Q: The target is a helix-turn-helix protein from Bacillota: MYCYPRLRDLREDQDMTQAEVGCLLGTTQQQYYKYEKGIQEIPAHHLIVLADYYHVTVDYLLGRDTKNL

The starting nanobody, numbered sequentially along its chain, is: QVQLQESGGGLVQPGGSLRLSCTASESIDSFLIVGWYRQISGKERELVARIIIALGKTDYSDSVKGRFTITRDNTKNTVYLQMNSLKRGDTAVYYCNALVVEDEEASRIWGQGTQVTVSS

Predicted starting complex, target first:
Amino acid sequence: MYCYPRLRDLREDQDMTQAEVGCLLGTTQQQYYKYEKGIQEIPAHHLIVLADYYHVTVDYLLGRDTKNL
Amino acid sequence: QVQLQESGGGLVQPGGSLRLSCTASESIDSFLIVGWYRQISGKERELVARIIIALGKTDYSDSVKGRFTITRDNTKNTVYLQMNSLKRGDTAVYYCNALVVEDEEASRIWGQGTQVTVSS
């Protein structure tokens, strides 16, 4: 079980469905759902796309910089 | 190697319009995001507008919202920036940028830039 604590809030802040984020990544809704729920590990190239799109760091997406928020 | 070619820059009076074009050397159907950035002299490069190719979803900076429109034509491998009601503060070098993924590797591609000058 993986933990990606920022994915849902960032998606909802952009008013995007899971299907739309799947399209952004060039993947399916079901694959993105698995990332958001921590069922499957998100690969680095998808992390890079999300960090770029949301204008945040990869560390923020992974919950590594919460103390510096 | 994918290449981006910008065109359509030039000199225009305040209140005027320009249309910038960004043409890719390959199909843009597989691109994730195409955006226009600008660099005002003495400042850092900033996002102006972007479009998610698969969705057609657009975002604009507050300074251009309502005046600029980003669109795409996948049949021409081209993304456009329609710039209306131009102001002197819009003077900058405008860059096209694409975010692409090939073989599970994400990369950003930049054009060479096109000058837009708003002056009477």

A: Every structure and binding outcome here comes from prediction, not measurement.

Q: True or false: the nanobody substitutions L55→N and R108→K together change binding very little.

A: False; predicted binding deteriorates sharply. In the parent sequence, the best design so far, L55 in CDR2 rests against target E20 and C23, while R108 in CDR3 forms a salt bridge with target D52. The variant has no reliable pose, and neither substitution can be blamed alone. Both are dropped.

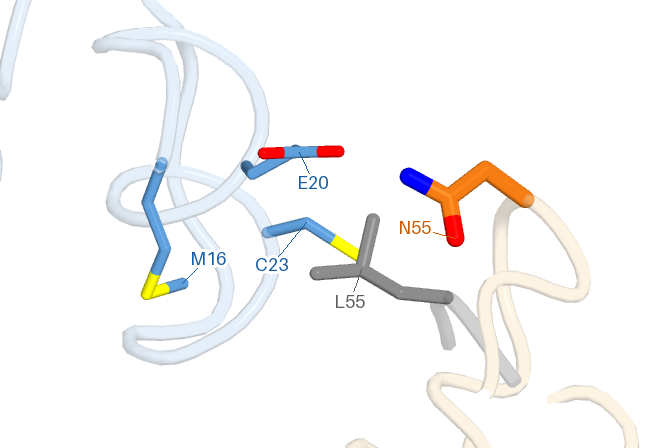
L55→N near target M16, E20 and C23, with the old side chain gray, the new one orange and target residues blue. These views use one predicted model apiece and draw its polar contacts as dashes; the discussion ignores those that don't recur across predictions.

Q: Choose one label for I33→T in CDR1: beneficial, detrimental or neutral.

A: Detrimental, and strongly so in the prediction. I33 lies against target L24 and Y53, whereas with threonine the nanobody cannot be placed with confidence. A smaller, more polar side chain may cover this patch poorly in the starting pose, so isoleucine stays.

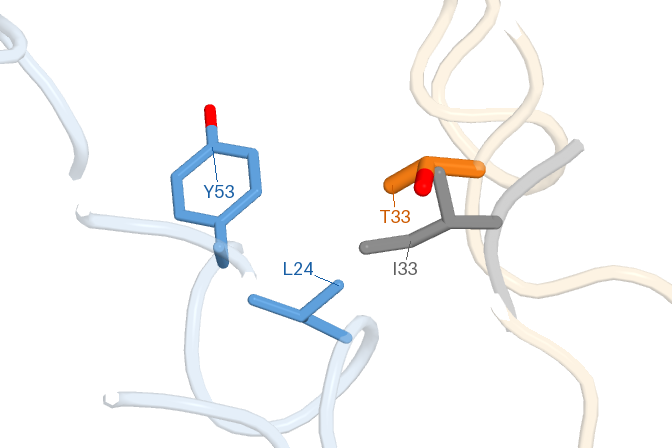
I33→T beside target L24 and Y53.

Q: Is I33→H harmful or helpful to the complex?

A: Very harmful, as modelled, and it is discarded. No dependable pose emerges. Histidine's flat, polar ring is probably a poor replacement for a branched hydrocarbon against target L24 and Y53.

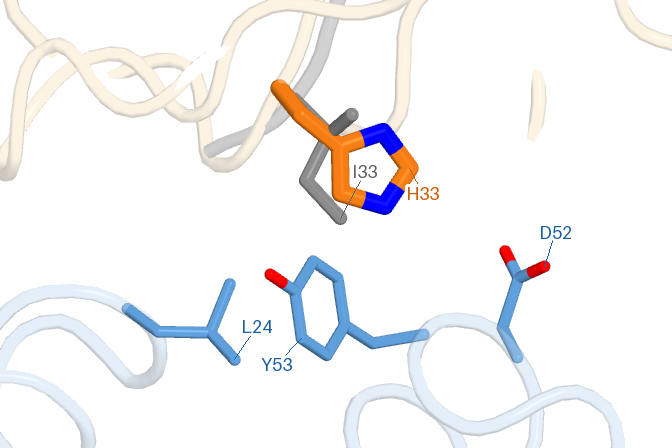
I33→H laid onto the parent's pose, with target L24, D52 and Y53.

Q: Would L55→F with A106→L be considered an affinity-maturing step?

A: No, it greatly erodes predicted affinity and is not kept. L55 meets target E20 and C23, and A106 in CDR3 touches target I48. Both replacements are hydrophobic but larger, so crowding at either site could explain why the pose becomes uncertain.

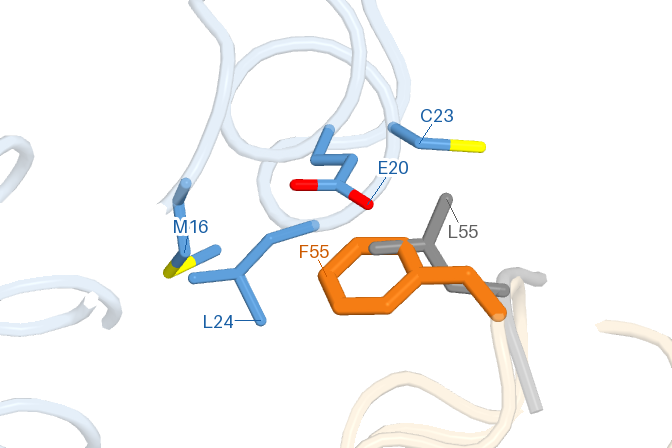
L55→F among target M16, E20, C23 and L24.

Q: True or false: I33→R makes little difference relative to the parent sequence.

A: False; computed binding falls steeply, and the parent stands. Arginine brings a long, charged side chain to where isoleucine meets target L24 and Y53, and no convincing complex results. Together with threonine and histidine, this suggests that the starting pose prefers a nonpolar residue here.

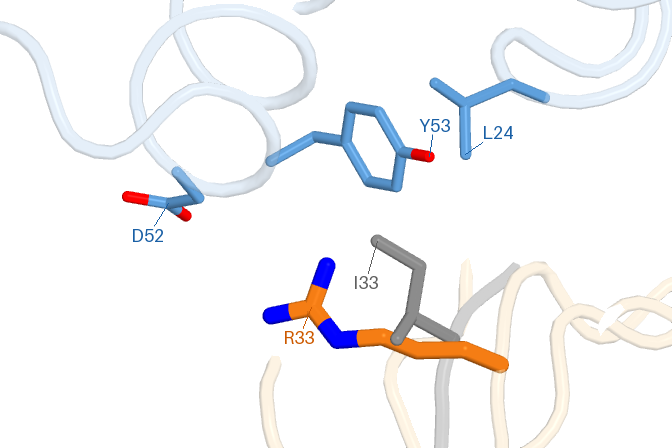
I33→R near target L24, D52 and Y53.

Q: Is R50→W in CDR2 beneficial, detrimental or neutral?

A: Detrimental in the prediction, so arginine stays. R50 leans on target Y53 and hydrogen-bonds to its backbone. Tryptophan leaves the pose unresolved, perhaps because its rigid ring cannot reproduce arginine's flexible, polar reach.

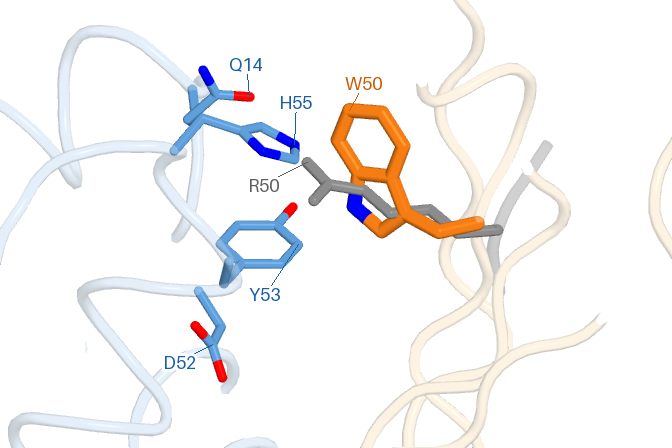
R50→W with target Q14, D52, Y53 and H55.

Q: Does pairing R50→W with A106→Y harm or help the complex?

A: It harms the modelled complex badly, and both are dropped. Besides removing the arginine at target Y53, this step puts a large ring where alanine meets target I48. No trustworthy pose remains. The loss looks greater than with R50→W alone, hinting at limited room around binder position 106.

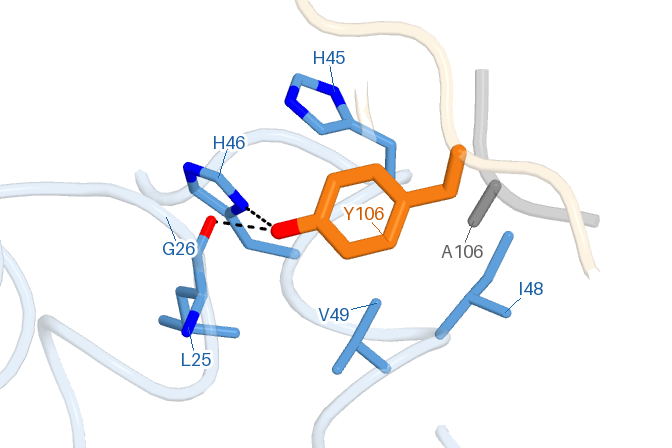
A106→Y with target L25, G26, H45, H46, I48 and V49.

Q: Would I52→F in CDR2 count as affinity-maturing?

A: Yes, predicted affinity rises, and F52 enters the parent sequence. The ring keeps isoleucine's contacts with target L24 and Y53 and also reaches target D52. The pose shifts: binder R50 now lies against target D52 and forms a salt bridge with it, and binder A54 meets target C23. Meanwhile binder L32 leaves target V49, and I33 leaves target L24 and Y53. The broader ring and new charge pair plausibly outweigh those losses.

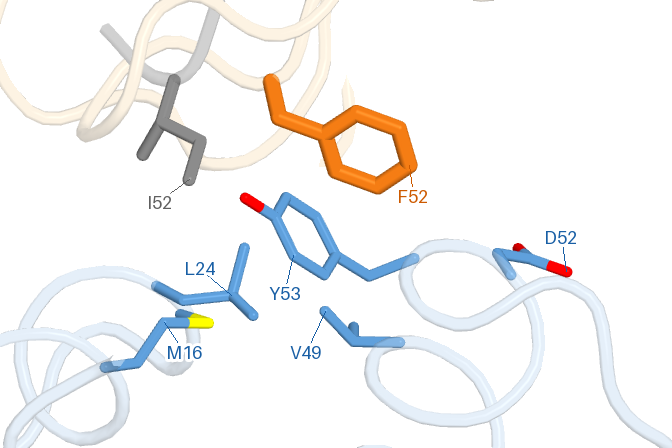
I52→F among target M16, L24, V49, D52 and Y53.

Q: True or false: on this new parent, K57→F in CDR2 changes binding very little.

A: False; binding is predicted to deteriorate greatly, so lysine stays. K57 runs along target Y53 and hydrogen-bonds to its backbone. Phenylalanine cannot donate that bond, which may be why the variant finds no reliable placement.

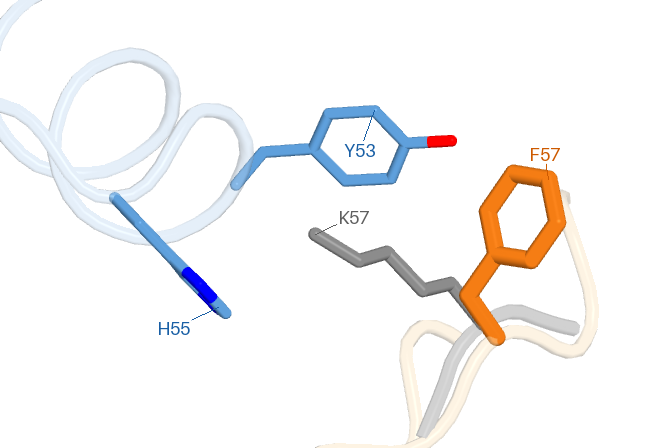
K57→F laid onto the parent's pose, with target Y53 and H55.

Q: Which label fits L32→V with I33→T: beneficial, detrimental or neutral?

A: Beneficial, as computed, and both carry forward. L32 touches target L25 in the parent, while V32 sits against target V49. I33 only grazes target V49, and T33 has no lasting contact. In CDR3, V101 gains packing against target H45, and the E104 backbone gains a hydrogen bond to it.

Threonine is probably tolerated now because position 33 no longer covers target L24 and Y53, though neither substitution can be credited separately.

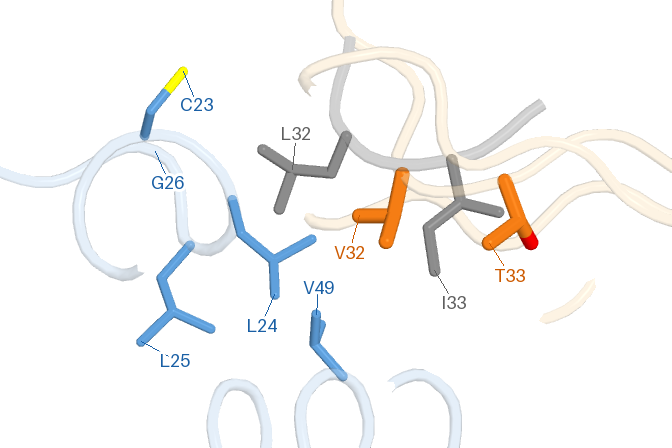
L32→V and I33→T with target C23, L24, L25, G26 and V49.

Q: Is D59→L in CDR2 harmful or helpful?

A: Harmful by a wide predicted margin, and it is discarded. D59 touches target H55 and hydrogen-bonds to it; leucine keeps only the packing. Binder A54 loses target C23, and K57 loses its bond to the target Y53 backbone. New contacts, from K57 to target Q14 and L99 to target V49, apparently do not compensate.

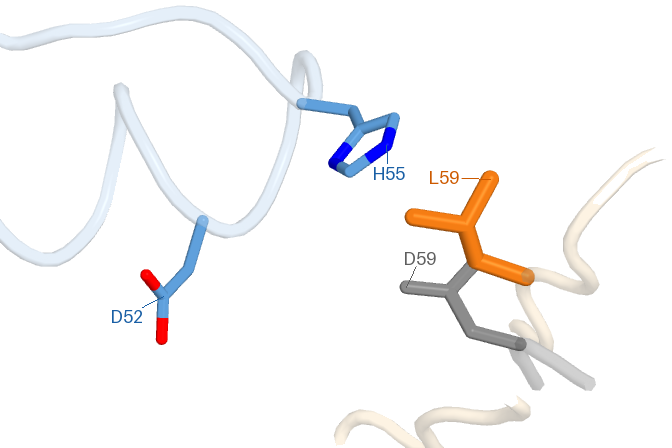
D59→L beside target D52 and H55.

Q: Would A54→N with E104→D mature affinity?

A: No, expected affinity drops a long way, and neither is kept. N54 retains alanine's contact with target C23 and adds a hydrogen bond to that residue's backbone. The shorter D104 still bonds through its own backbone to target H45 but stops packing against it. That loss, or the cost of burying a polar asparagine, could be responsible.

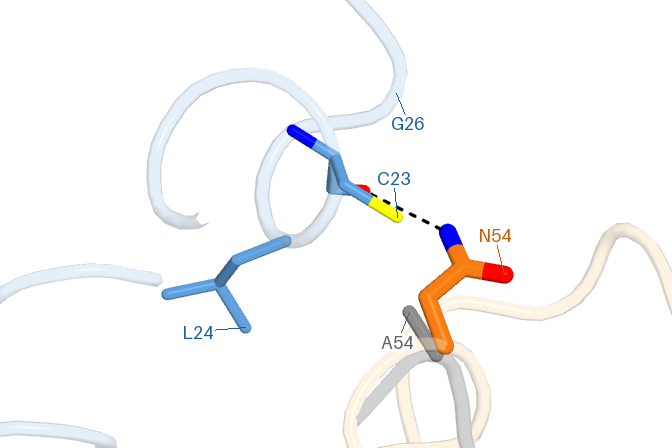
A54→N near target C23, L24 and G26.

Q: True or false: R50→Y leaves binding about the same.

A: False; modelled binding is much weaker, so R50 remains. Arginine now gives target D52 a salt bridge, packing and a hydrogen bond to its backbone. Uncharged tyrosine hardly reaches that residue, and binder D59 also loses its bond to target H55. This acidic spot seems to need a positive partner.

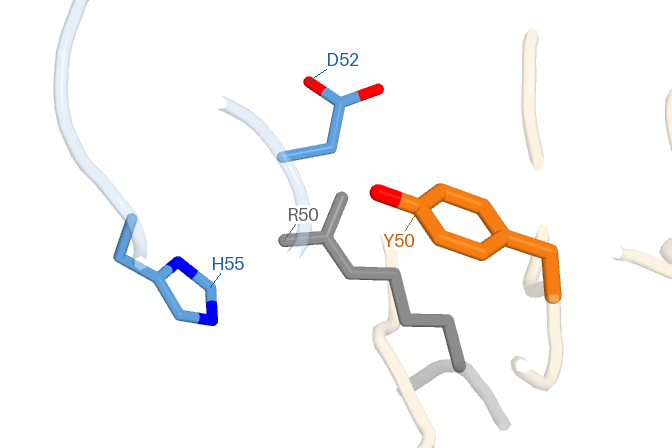
R50→Y with target D52 and H55.

Q: Choose a label for D59→K: beneficial, detrimental or neutral.

A: Severely detrimental in the prediction, and it is dropped. The charge reversal removes the carboxylate that bonds to target H55, and no credible pose is found. With leucine also losing, the likely need here is a hydrogen-bond acceptor.

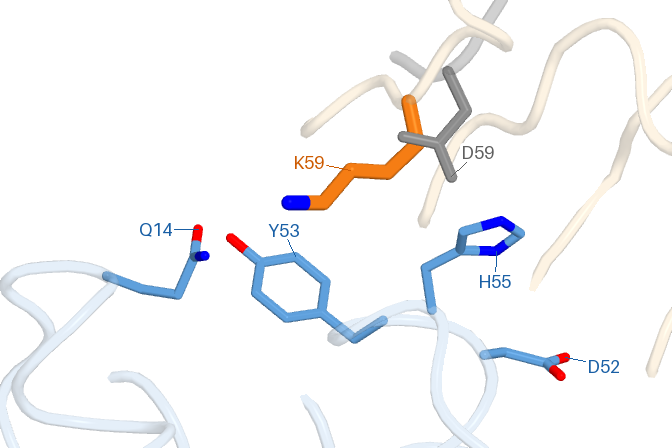
D59→K with target Q14, D52, Y53 and H55.

Q: Is F52→I with V100→I harmful or helpful to the complex?

A: Very harmful, as computed, so the parent is unchanged. Position 100 in CDR3 makes no stable target contact with either side chain. I52 touches target L24 and Y53 but lacks phenylalanine's contact with target D52. As the pose moves, binder R50 gives up its salt bridge with target D52 and returns to target Y53. Binder V32 loses target V49, while K57 picks up target M16.

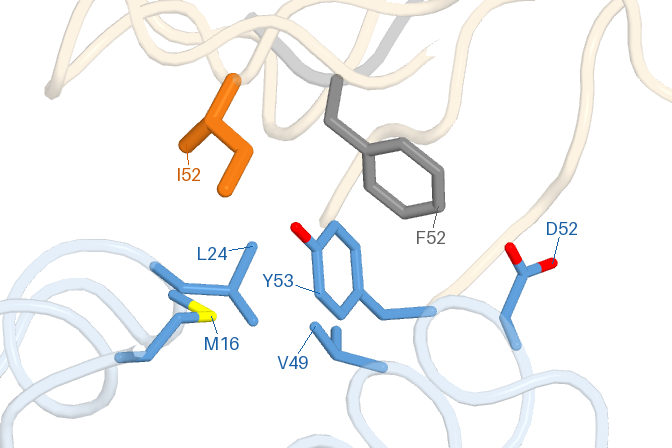
F52→I among target M16, L24, V49, D52 and Y53.

Q: Would F52→I alone be affinity-maturing?

A: No, it erodes predicted affinity heavily even without V100→I, and F52 stays. Isoleucine again settles on target L24 and Y53, the pose shifts, and binder R50 trades its salt bridge for target Y53. Binder L55 loses that tyrosine, although V32 gains target L24. This supports the idea that the ring holds the nanobody where R50 can pair with target D52.

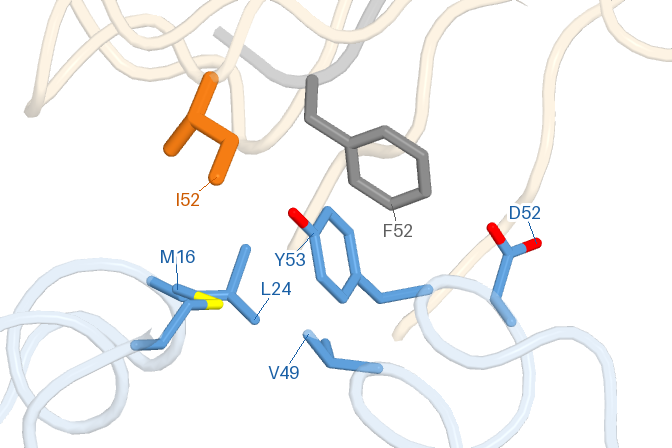
F52→I alone, with target M16, L24, V49, D52 and Y53.

Q: True or false: V101→S has little effect on binding.

A: False; predicted binding deteriorates, and valine is retained. Serine replaces packing against target H45 with a hydrogen bond, while the backbone of binder E104 loses its own bond to that histidine. Nonpolar contact appears to be worth more here than a hydroxyl.

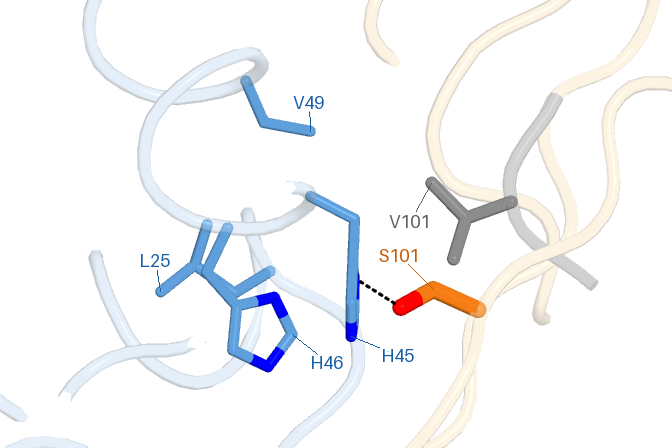
V101→S near target L25, H45, H46 and V49.

Q: Is V34→I in CDR1 beneficial, detrimental or neutral?

A: Beneficial in the prediction, and it joins the parent sequence. Neither residue touches the target consistently. Binder K57 now hydrogen-bonds to the side chain of target Y53 instead of its backbone, but the contacts do not clearly explain the gain.

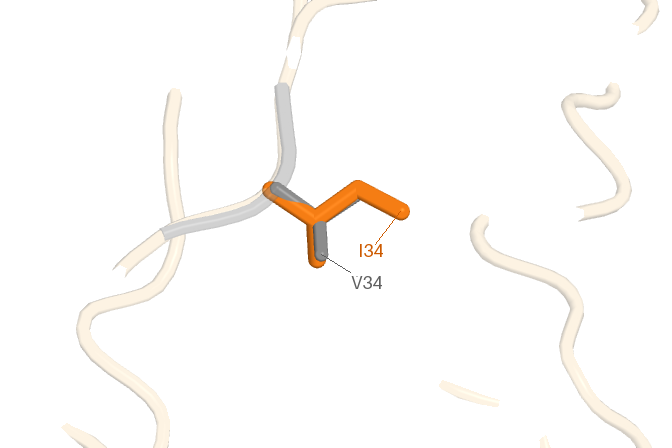
V34→I, with no target residue close enough to draw.

Q: Does L55→D harm or help the complex?

A: It harms the modelled complex, so leucine stays. L55 spans target E20, C23, L24 and Y53; aspartate keeps only Y53, adding a hydrogen bond. The pose shifts, and binder E104 gains bonds to target T27, Y35 and H46 but stops packing against target H45. Binder R50 loses its bond to the target D52 backbone, and L99 loses target I48. A negative charge probably suits this largely nonpolar patch beside target E20 poorly.

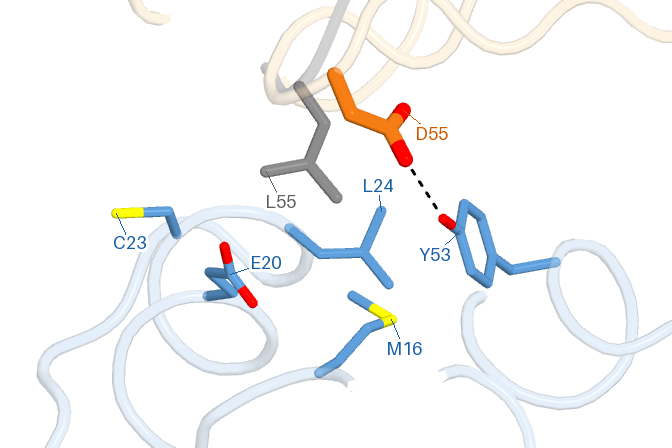
L55→D among target M16, E20, C23, L24 and Y53.

Q: Which design comes out best overall?

A: The one carrying L32→V, I33→T, V34→I and I52→F. It has a confidently modelled interface and is predicted to bind far better than the start: QVQLQESGGGLVQPGGSLRLSCTASESIDSFVTIGWYRQISGKERELVARIFIALGKTDYSDSVKGRFTITRDNTKNTVYLQMNSLKRGDTAVYYCNALVVEDEEASRIWGQGTQVTVSS

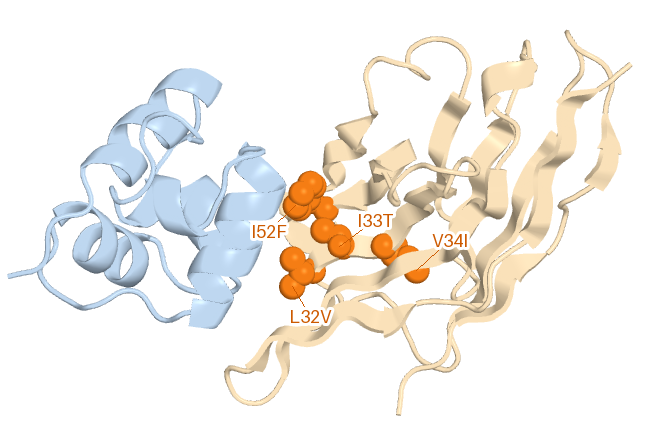
The final complex, with the target pale blue, the binder pale orange and side chains that differ from the start as orange spheres.

Q: What does this target want from a binder?

A: The predictions favor an aromatic F52 against target L24, D52 and Y53, with a positive R50 paired to target D52. Around these, they favor a hydrophobic L55 across target E20, C23, L24 and Y53, a donor such as K57 for target Y53, and an acceptor such as D59 for target H55.

They also favor compact nonpolar residues on the neighboring surface: V32 on target V49, V101 on target H45, and A106 on target H45 and I48. Binder A54 at target C23, L99 at target I48 and V49, E104 at target H45 and R108 at target D52 complete the interface, though in this group only V101 is varied alone.

The predictions argue against shrinking F52, putting rings at binder positions 50 or 57, removing the acid at 59, or trading packing for polarity at 55 or 101. An added hydrogen bond does not guarantee a gain, and a substitution such as I33→T can be costly in one pose yet acceptable in another.